User: The target is the prefoldin alpha subunit from Neocallimastigaceae: MSSSDKDKATTTVIDLADLPMEQLQAVRQQIEEEIQHLTESYSALKLAQTKFNTNIECVNTVKKLDDGANILVPLTVSLYVPGQLVNKDKLIVDVGTGYYVEKNLDDTKKFFEKKNTFLKENLKKLQDSIISRQDQNKSIIEVLQVKLNEAQKERAKSK
The starting design is a 64-residue minibinder: MILRISKDGRRAEIEDDNGKKTLYNGQPYSENALVIQSIKDPSVIYVLLRVEGILIYFKVIKHN

Predicted structure:
Amino acid sequence: MSSSDKDKATTTVIDLADLPMEQLQAVRQQIEEEIQHLTESYSALKLAQTKFNTNIECVNTVKKLDDGANILVPLTVSLYVPGQLVNKDKLIVDVGTGYYVEKNLDDTKKFFEKKNTFLKENLKKLQDSIISRQDQNKSIIEVLQVKLNEAQKERAKSK
Amino acid sequence: MILRISKDGRRAEIEDDNGKKTLYNGQPYSENALVIQSIKDPSVIYVLLRVEGILIYFKVIKHN
Repeated sequence: MSSSDKDKATTTVIDLADLPMEQLQAVRQQIEEEIQHLTESYSALKLAQTKFNTNIECVNTVKKLDDGANILVPLTVSLYVPGQLVNKDKLIVDVGTGYYVEKNLDDTKKFFEKKNTFLKENLKKLQDSIISRQDQNKSIIEVLQVKLNEAQKERAKSK
Repeated sequence: MILRISKDGRRAEIEDDNGKKTLYNGQPYSENALVIQSIKDPSVIYVLLRVEGILIYFKVIKHN
């Protein structure tokens, strides 16, 4: 039986009890690896969501700035140069691989809001999958504990 | 407008809506601040500030 089969996620508890201890340990390990991969994916999407929220707040901040205001622009924490905002009504949006596209403030905000909505849906799906795998892992551990107790009883009979 | 920045930040290109391209030399000062200077007109200097997925343009004001 291949360990890559997704139908294992729907396997009943009765099927688990029929498996020998060695096979149950292999299934547990595979489920634990799946949980790790799903958790890593969840963390990456959560970080992306935080960044998109920061971008939305940036748009809100730019809306409050005066056109053509002279400000001190930070190059480093201790080095500033005087500068003038080039165009308050448009922002340059990173679309990947060093490629940036100009968008107006409303389109910039919609761009990141749409990404957040998509992330929220995917984060929910990932969370549900992690919980499902954790419940399966708990069931396997319970069956393994019963089988371990059976093995201890056999050892006691042989003294 | 389309902005292209090299991986090391030392080169940049701005393409306007008509397809005209202007080339810049770049100097990174921090993770979030890149200064670019037009190759054809060295008096044109911008600071590009990064806020995650957004770059904000400032034209550098000359002292002299």
Where do they meet?

Reply: Binder strands pair with the target's backbone along Pro82 to Val86 and Ile92 to Glu102. The site also takes in a target strand around Val73 and Leu75, and helices bearing Asn55, Cys58 and Phe112. The structures and binding effects are all model predictions, so experiments might show something different.

User: What happens in the opening round, with binder Arg50→Lys?

Reply: It underperforms in silico, so arginine stays. Arg50 forms a salt bridge with target Asp94 and a hydrogen bond to target Tyr100, whereas lysine only grazes that tyrosine. Positive charge alone seems insufficient without arginine's longer reach and branched tip.

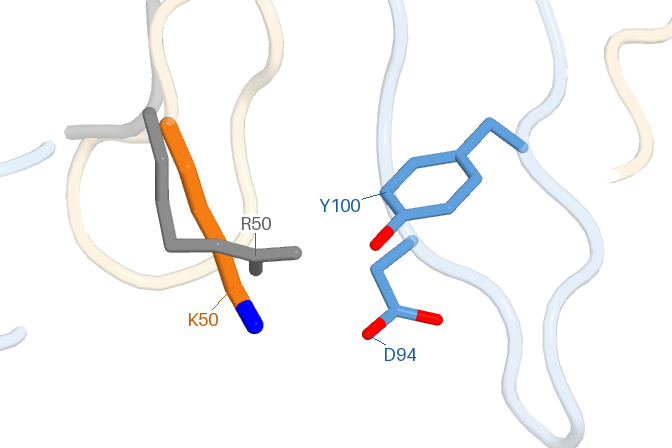
Binder Arg50→Lys is shown with the old side chain gray, the new one orange, and target Asp94 and Tyr100 blue. Dashes in these pictures mark polar contacts in a single prediction; the text counts only contacts that most of the models share.

User: What about Glu52→Gln, in the binder's loop?

Reply: That is a predicted loss, and it is dropped. Glutamate lies against target Lys51 and Thr54. Glutamine loses Lys51, and a backbone hydrogen bond to target Asn55 shifts to it from binder Gly53. A negative charge probably suits the nearby lysine better.

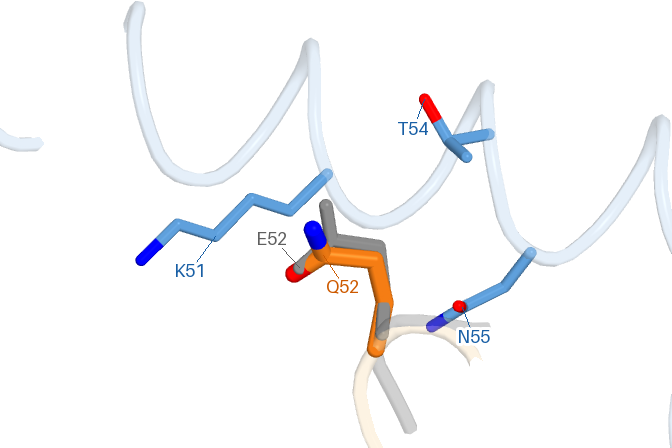
Binder Glu52→Gln appears with target Lys51, Thr54 and Asn55.

User: And Gly53→Met, in the same loop?

Reply: It outperforms the start in silico and becomes the best design so far. Glycine offers only backbone hydrogen bonds, to target Asn55 and Asp94. Methionine keeps these and reaches target Phe52 and Phe112, plausibly burying their nonpolar rings. Binder Arg50, Val51 and Ile56 also gain contacts.

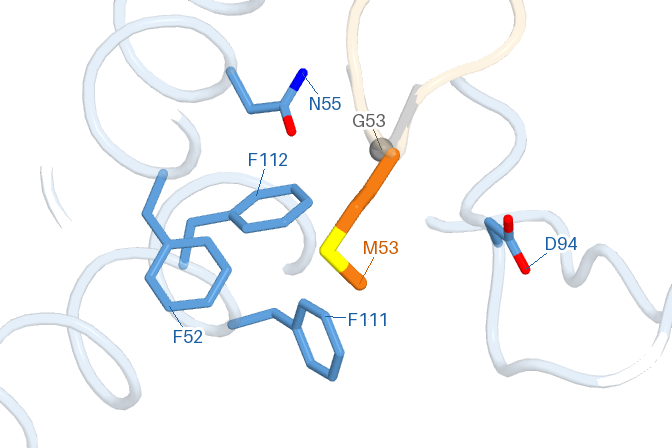
Binder Gly53→Met is drawn among target Phe52, Asn55, Asp94 and Phe112.

User: With Met53 in place, how does Leu55→Asp fare?

Reply: It is predicted to be harmful, so leucine remains. Both residues pair backbones with target Ile92 and touch it and target Tyr100. However, binder Ile5 loses its contacts and binder Arg50 its salt bridge. A charge probably sits poorly against this largely nonpolar surface.

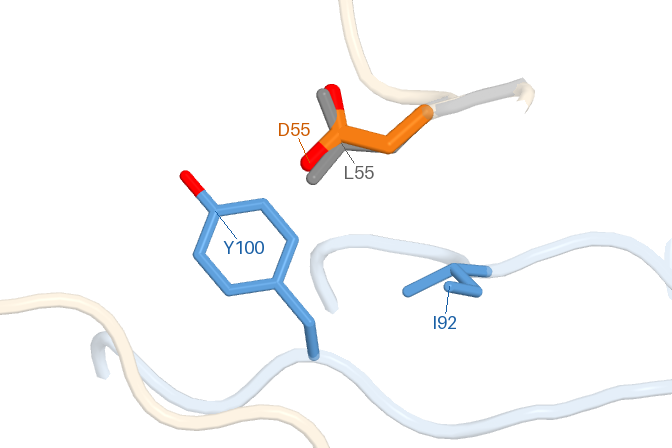
Binder Leu55→Asp is shown beside target Ile92 and Tyr100.

User: Further along that strand, what does Tyr57→Phe do?

Reply: The prediction is about level, and tyrosine stays. Either ring rests against target Val86 and Ile92, with the backbone bonded to Val86, so the hydroxyl looks dispensable. Binder Ile56 loses touch with target Cys58 at no evident cost.

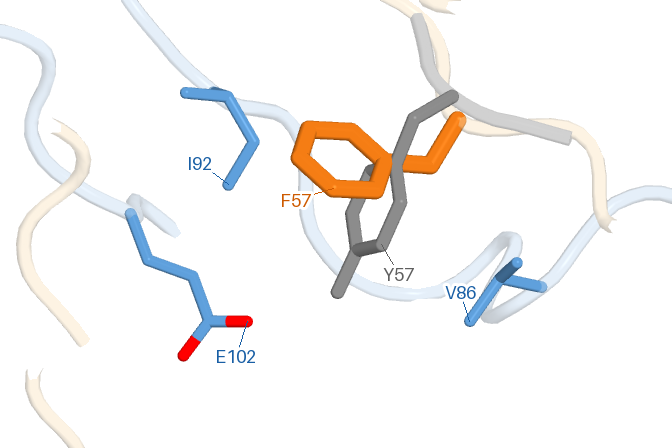
Binder Tyr57→Phe appears with target Val86, Ile92 and Glu102.

User: How about Leu49→Ile?

Reply: It is predicted to be harmless, but is not adopted. From its strand, leucine touches target Val73 and Pro74, while isoleucine reaches only Val73. The proline contact seems to matter little.

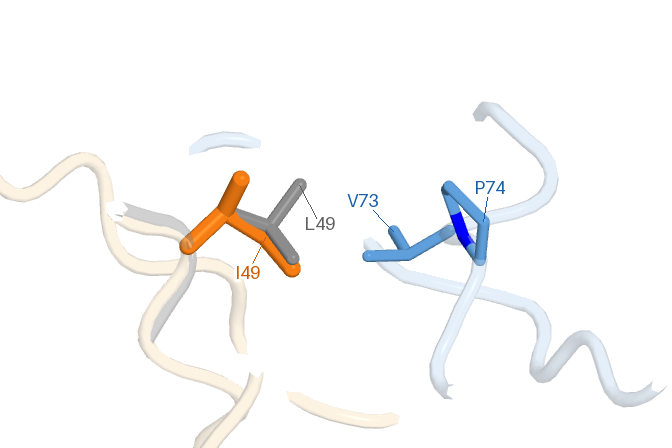
Binder Leu49→Ile is drawn with target Val73 and Pro74.

User: What comes of Leu55→Gln?

Reply: A predicted loss, so leucine is retained. Glutamine keeps leucine's contacts and adds a hydrogen bond to target Tyr100, but binder Arg50 loses its bonds to target Asp94 and Tyr100, and binder Leu49 leaves target Val73. Since neutral glutamine and charged aspartate both underperform, polarity itself may be the trouble.

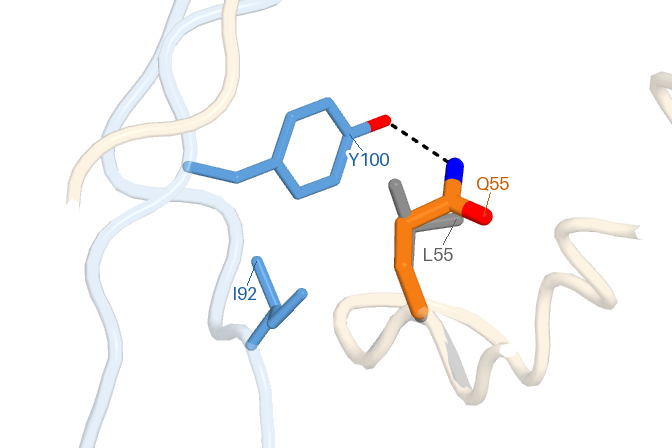
Binder Leu55→Gln is shown with target Ile92 and Tyr100.

User: And the round with Phe58→Asp?

Reply: It brings a large predicted loss and is discarded. The ring extends from a binder strand across target Ile71, Val73, Gly83, Gln84 and Leu85, of which aspartate keeps only Val73. The change likely leaves a hydrophobic patch unfilled while placing a charge against it.

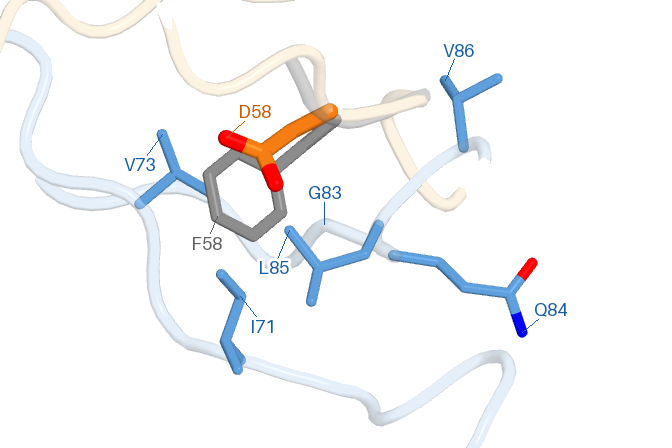
Binder Phe58→Asp appears among target Ile71, Val73, Gly83, Gln84 and Leu85.

User: In the binder's first strand, what about Ile5→Trp?

Reply: This underperforms in silico, and isoleucine stays. Tryptophan still touches target Tyr100 but loses the backbone hydrogen bond to target Gly98. Binder Leu3 also loses its packing against target Ile92 and Tyr100, and binder Arg4 against target Tyr99, suggesting that the bulky ring displaces the strand.

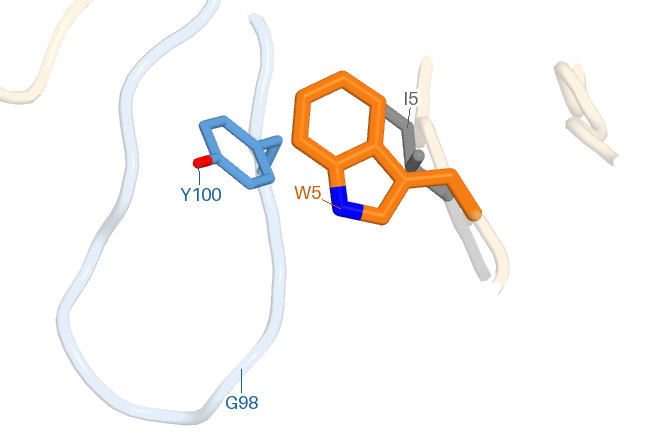
Binder Ile5→Trp is drawn beside target Gly98 and Tyr100.

User: Does Ser30→Ala make a difference?

Reply: Hardly any is predicted, so serine remains. Serine hydrogen-bonds to the backbone of target Leu75, which alanine merely brushes. That bond may add little because water can satisfy the same groups.

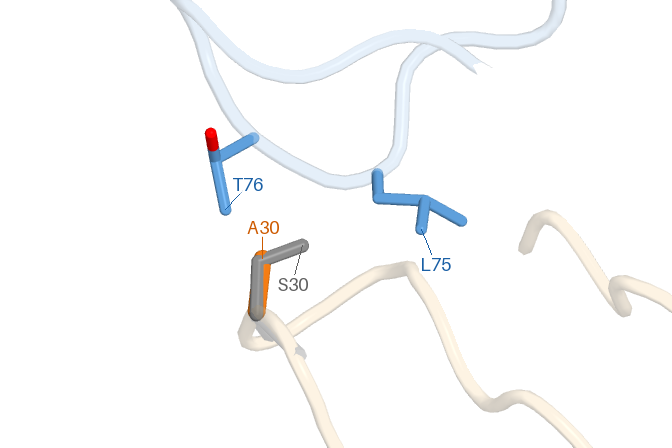
Binder Ser30→Ala is shown with target Leu75 and Thr76.

User: How does Tyr57→Met turn out?

Reply: It is predicted to be helpful, and joins Met53 in the best design so far. Like tyrosine, methionine pairs backbones with target Val86 and lies against it and target Ile92. A flexible side chain might fit more comfortably, but the unchanged contacts do not explain the gain.

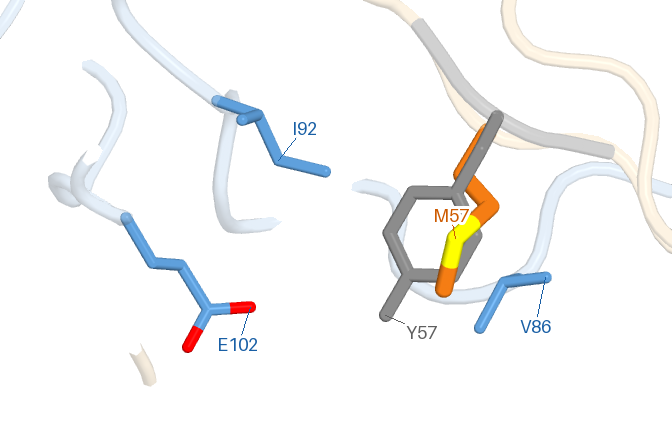
Binder Tyr57→Met appears beside target Val86, Ile92 and Glu102.

User: On that design, what does Lys59→Glu do?

Reply: It is neutral in silico and is not kept. Both residues meet target Gln84 through a backbone hydrogen bond, which probably explains why reversing the side chain's charge matters so little.

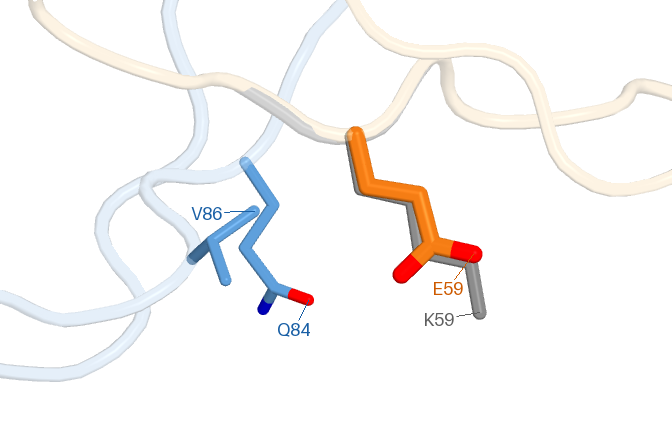
Binder Lys59→Glu is drawn with target Gln84 and Val86.

User: What about Tyr29→His?

Reply: The change is predicted to be harmless, though tyrosine stays. Tyrosine covers target Leu75 and Leu79, and the smaller histidine only Leu75, so the Leu79 contact appears expendable.

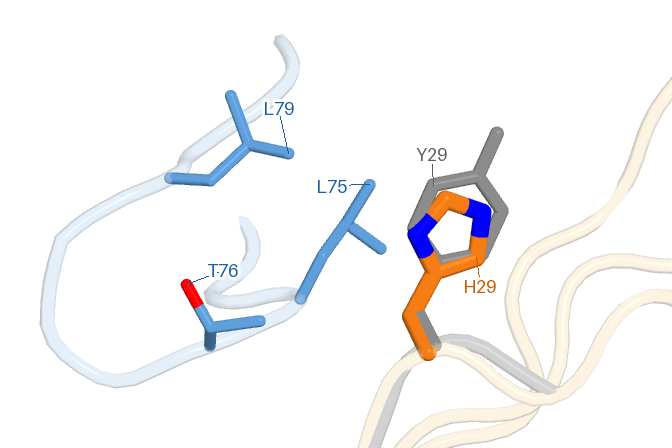
Binder Tyr29→His is shown near target Leu75, Thr76 and Leu79.

User: And Lys59→Arg?

Reply: Neither gain nor loss is predicted, and lysine remains. The backbone bond to target Gln84 persists, as it does with glutamate, again suggesting that the main chain does the work here.

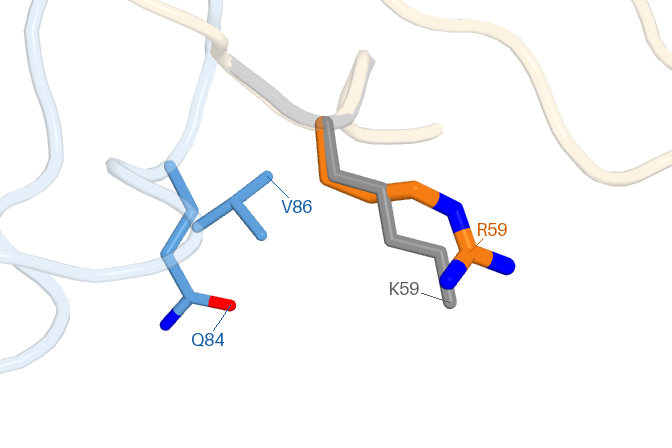
Binder Lys59→Arg appears with target Gln84 and Val86.

User: How does Ile5→Met compare?

Reply: It roughly ties in silico, leaving isoleucine in place. Methionine keeps contact with target Tyr100 and loses the backbone bond to target Gly98. Tryptophan loses that bond too, so its predicted loss more likely comes from disturbing its neighbors.

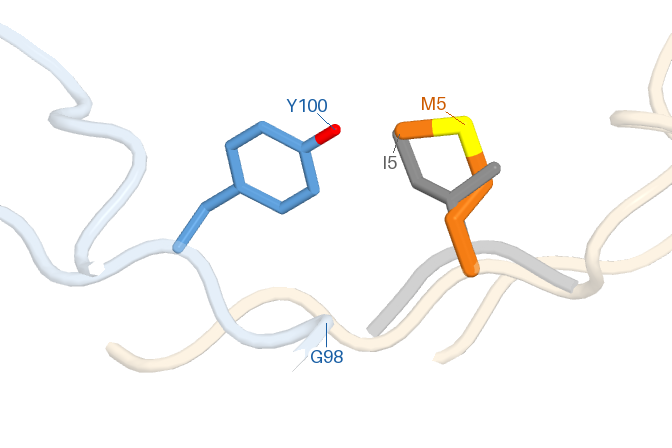
Binder Ile5→Met is drawn with target Gly98 and Tyr100.

User: What happens with Met53→Val?

Reply: Valine underperforms in silico, so methionine is kept. It still meets target Phe112 and pairs with target Asp94, but loses the packing against target Phe52 and Asp94 and the bond to target Asn55. Binder Val51 also loses its bond to Asn55, and binder Ile54 its contact with target Thr108. The branched side chain seems too short for this spot.

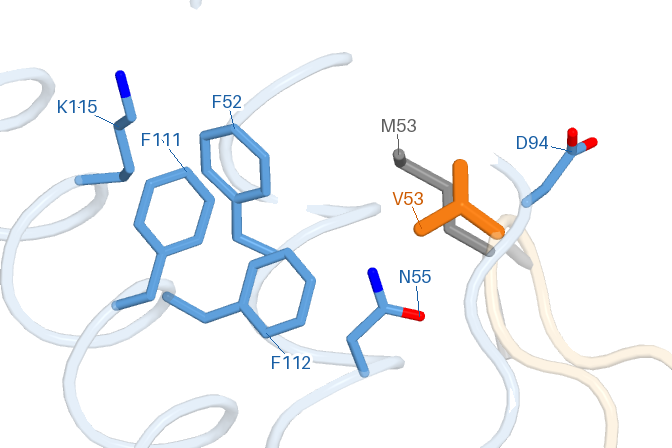
Binder Met53→Val is shown among target Phe52, Asn55, Asp94 and Phe112.

User: And Val35→Tyr?

Reply: The predicted result is about the same, and valine stays. Valine sits against target Leu75, which tyrosine only skims, while binder Tyr29 gains contact with target Thr76. These shifts may offset each other, or both may be minor.

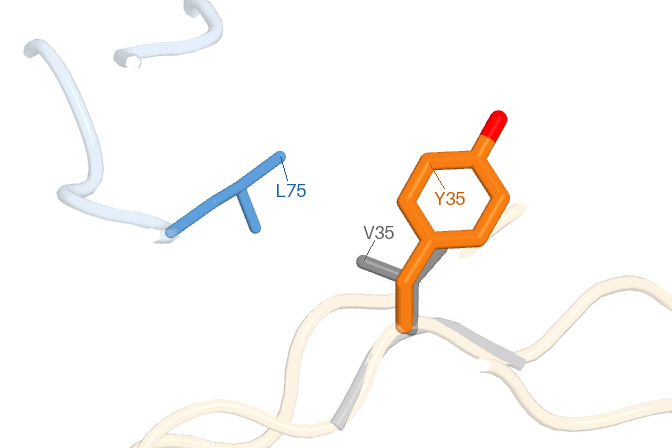
Binder Val35→Tyr appears beside target Leu75.

User: Which design is best overall?

Reply: The one carrying Gly53→Met and Tyr57→Met, which far outperforms the start in silico and has a confidently predicted interface: MILRISKDGRRAEIEDDNGKKTLYNGQPYSENALVIQSIKDPSVIYVLLRVEMILIMFKVIKHN

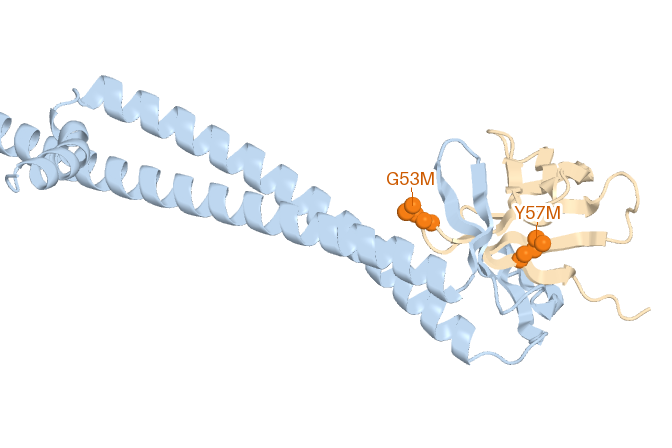
The final complex shows the target in pale blue and the binder in pale orange, with the side chains from Gly53→Met and Tyr57→Met as orange spheres.

User: What does this target want from a binder?

Reply: The predictions favor strands that pair with the target's backbone and lay nonpolar side chains over it. On the binder, that means an aromatic ring at 58 for the patch around target Ile71 and Leu85, leucine at 55 against target Ile92 and Tyr100, and a long, flexible methionine at 53 reaching target Phe52 and Phe112. At 57, methionine is favored over either ring tried. Among charged residues, the predictions prefer binder Arg50 facing target Asp94 and binder Glu52 beside target Lys51.

They disfavor aspartate at binder position 58, polar residues at 55, short ones at 53 and tryptophan's bulk at 5. Binder positions 29, 30, 35, 49 and 59 tolerate the changes tried, with no predicted gain.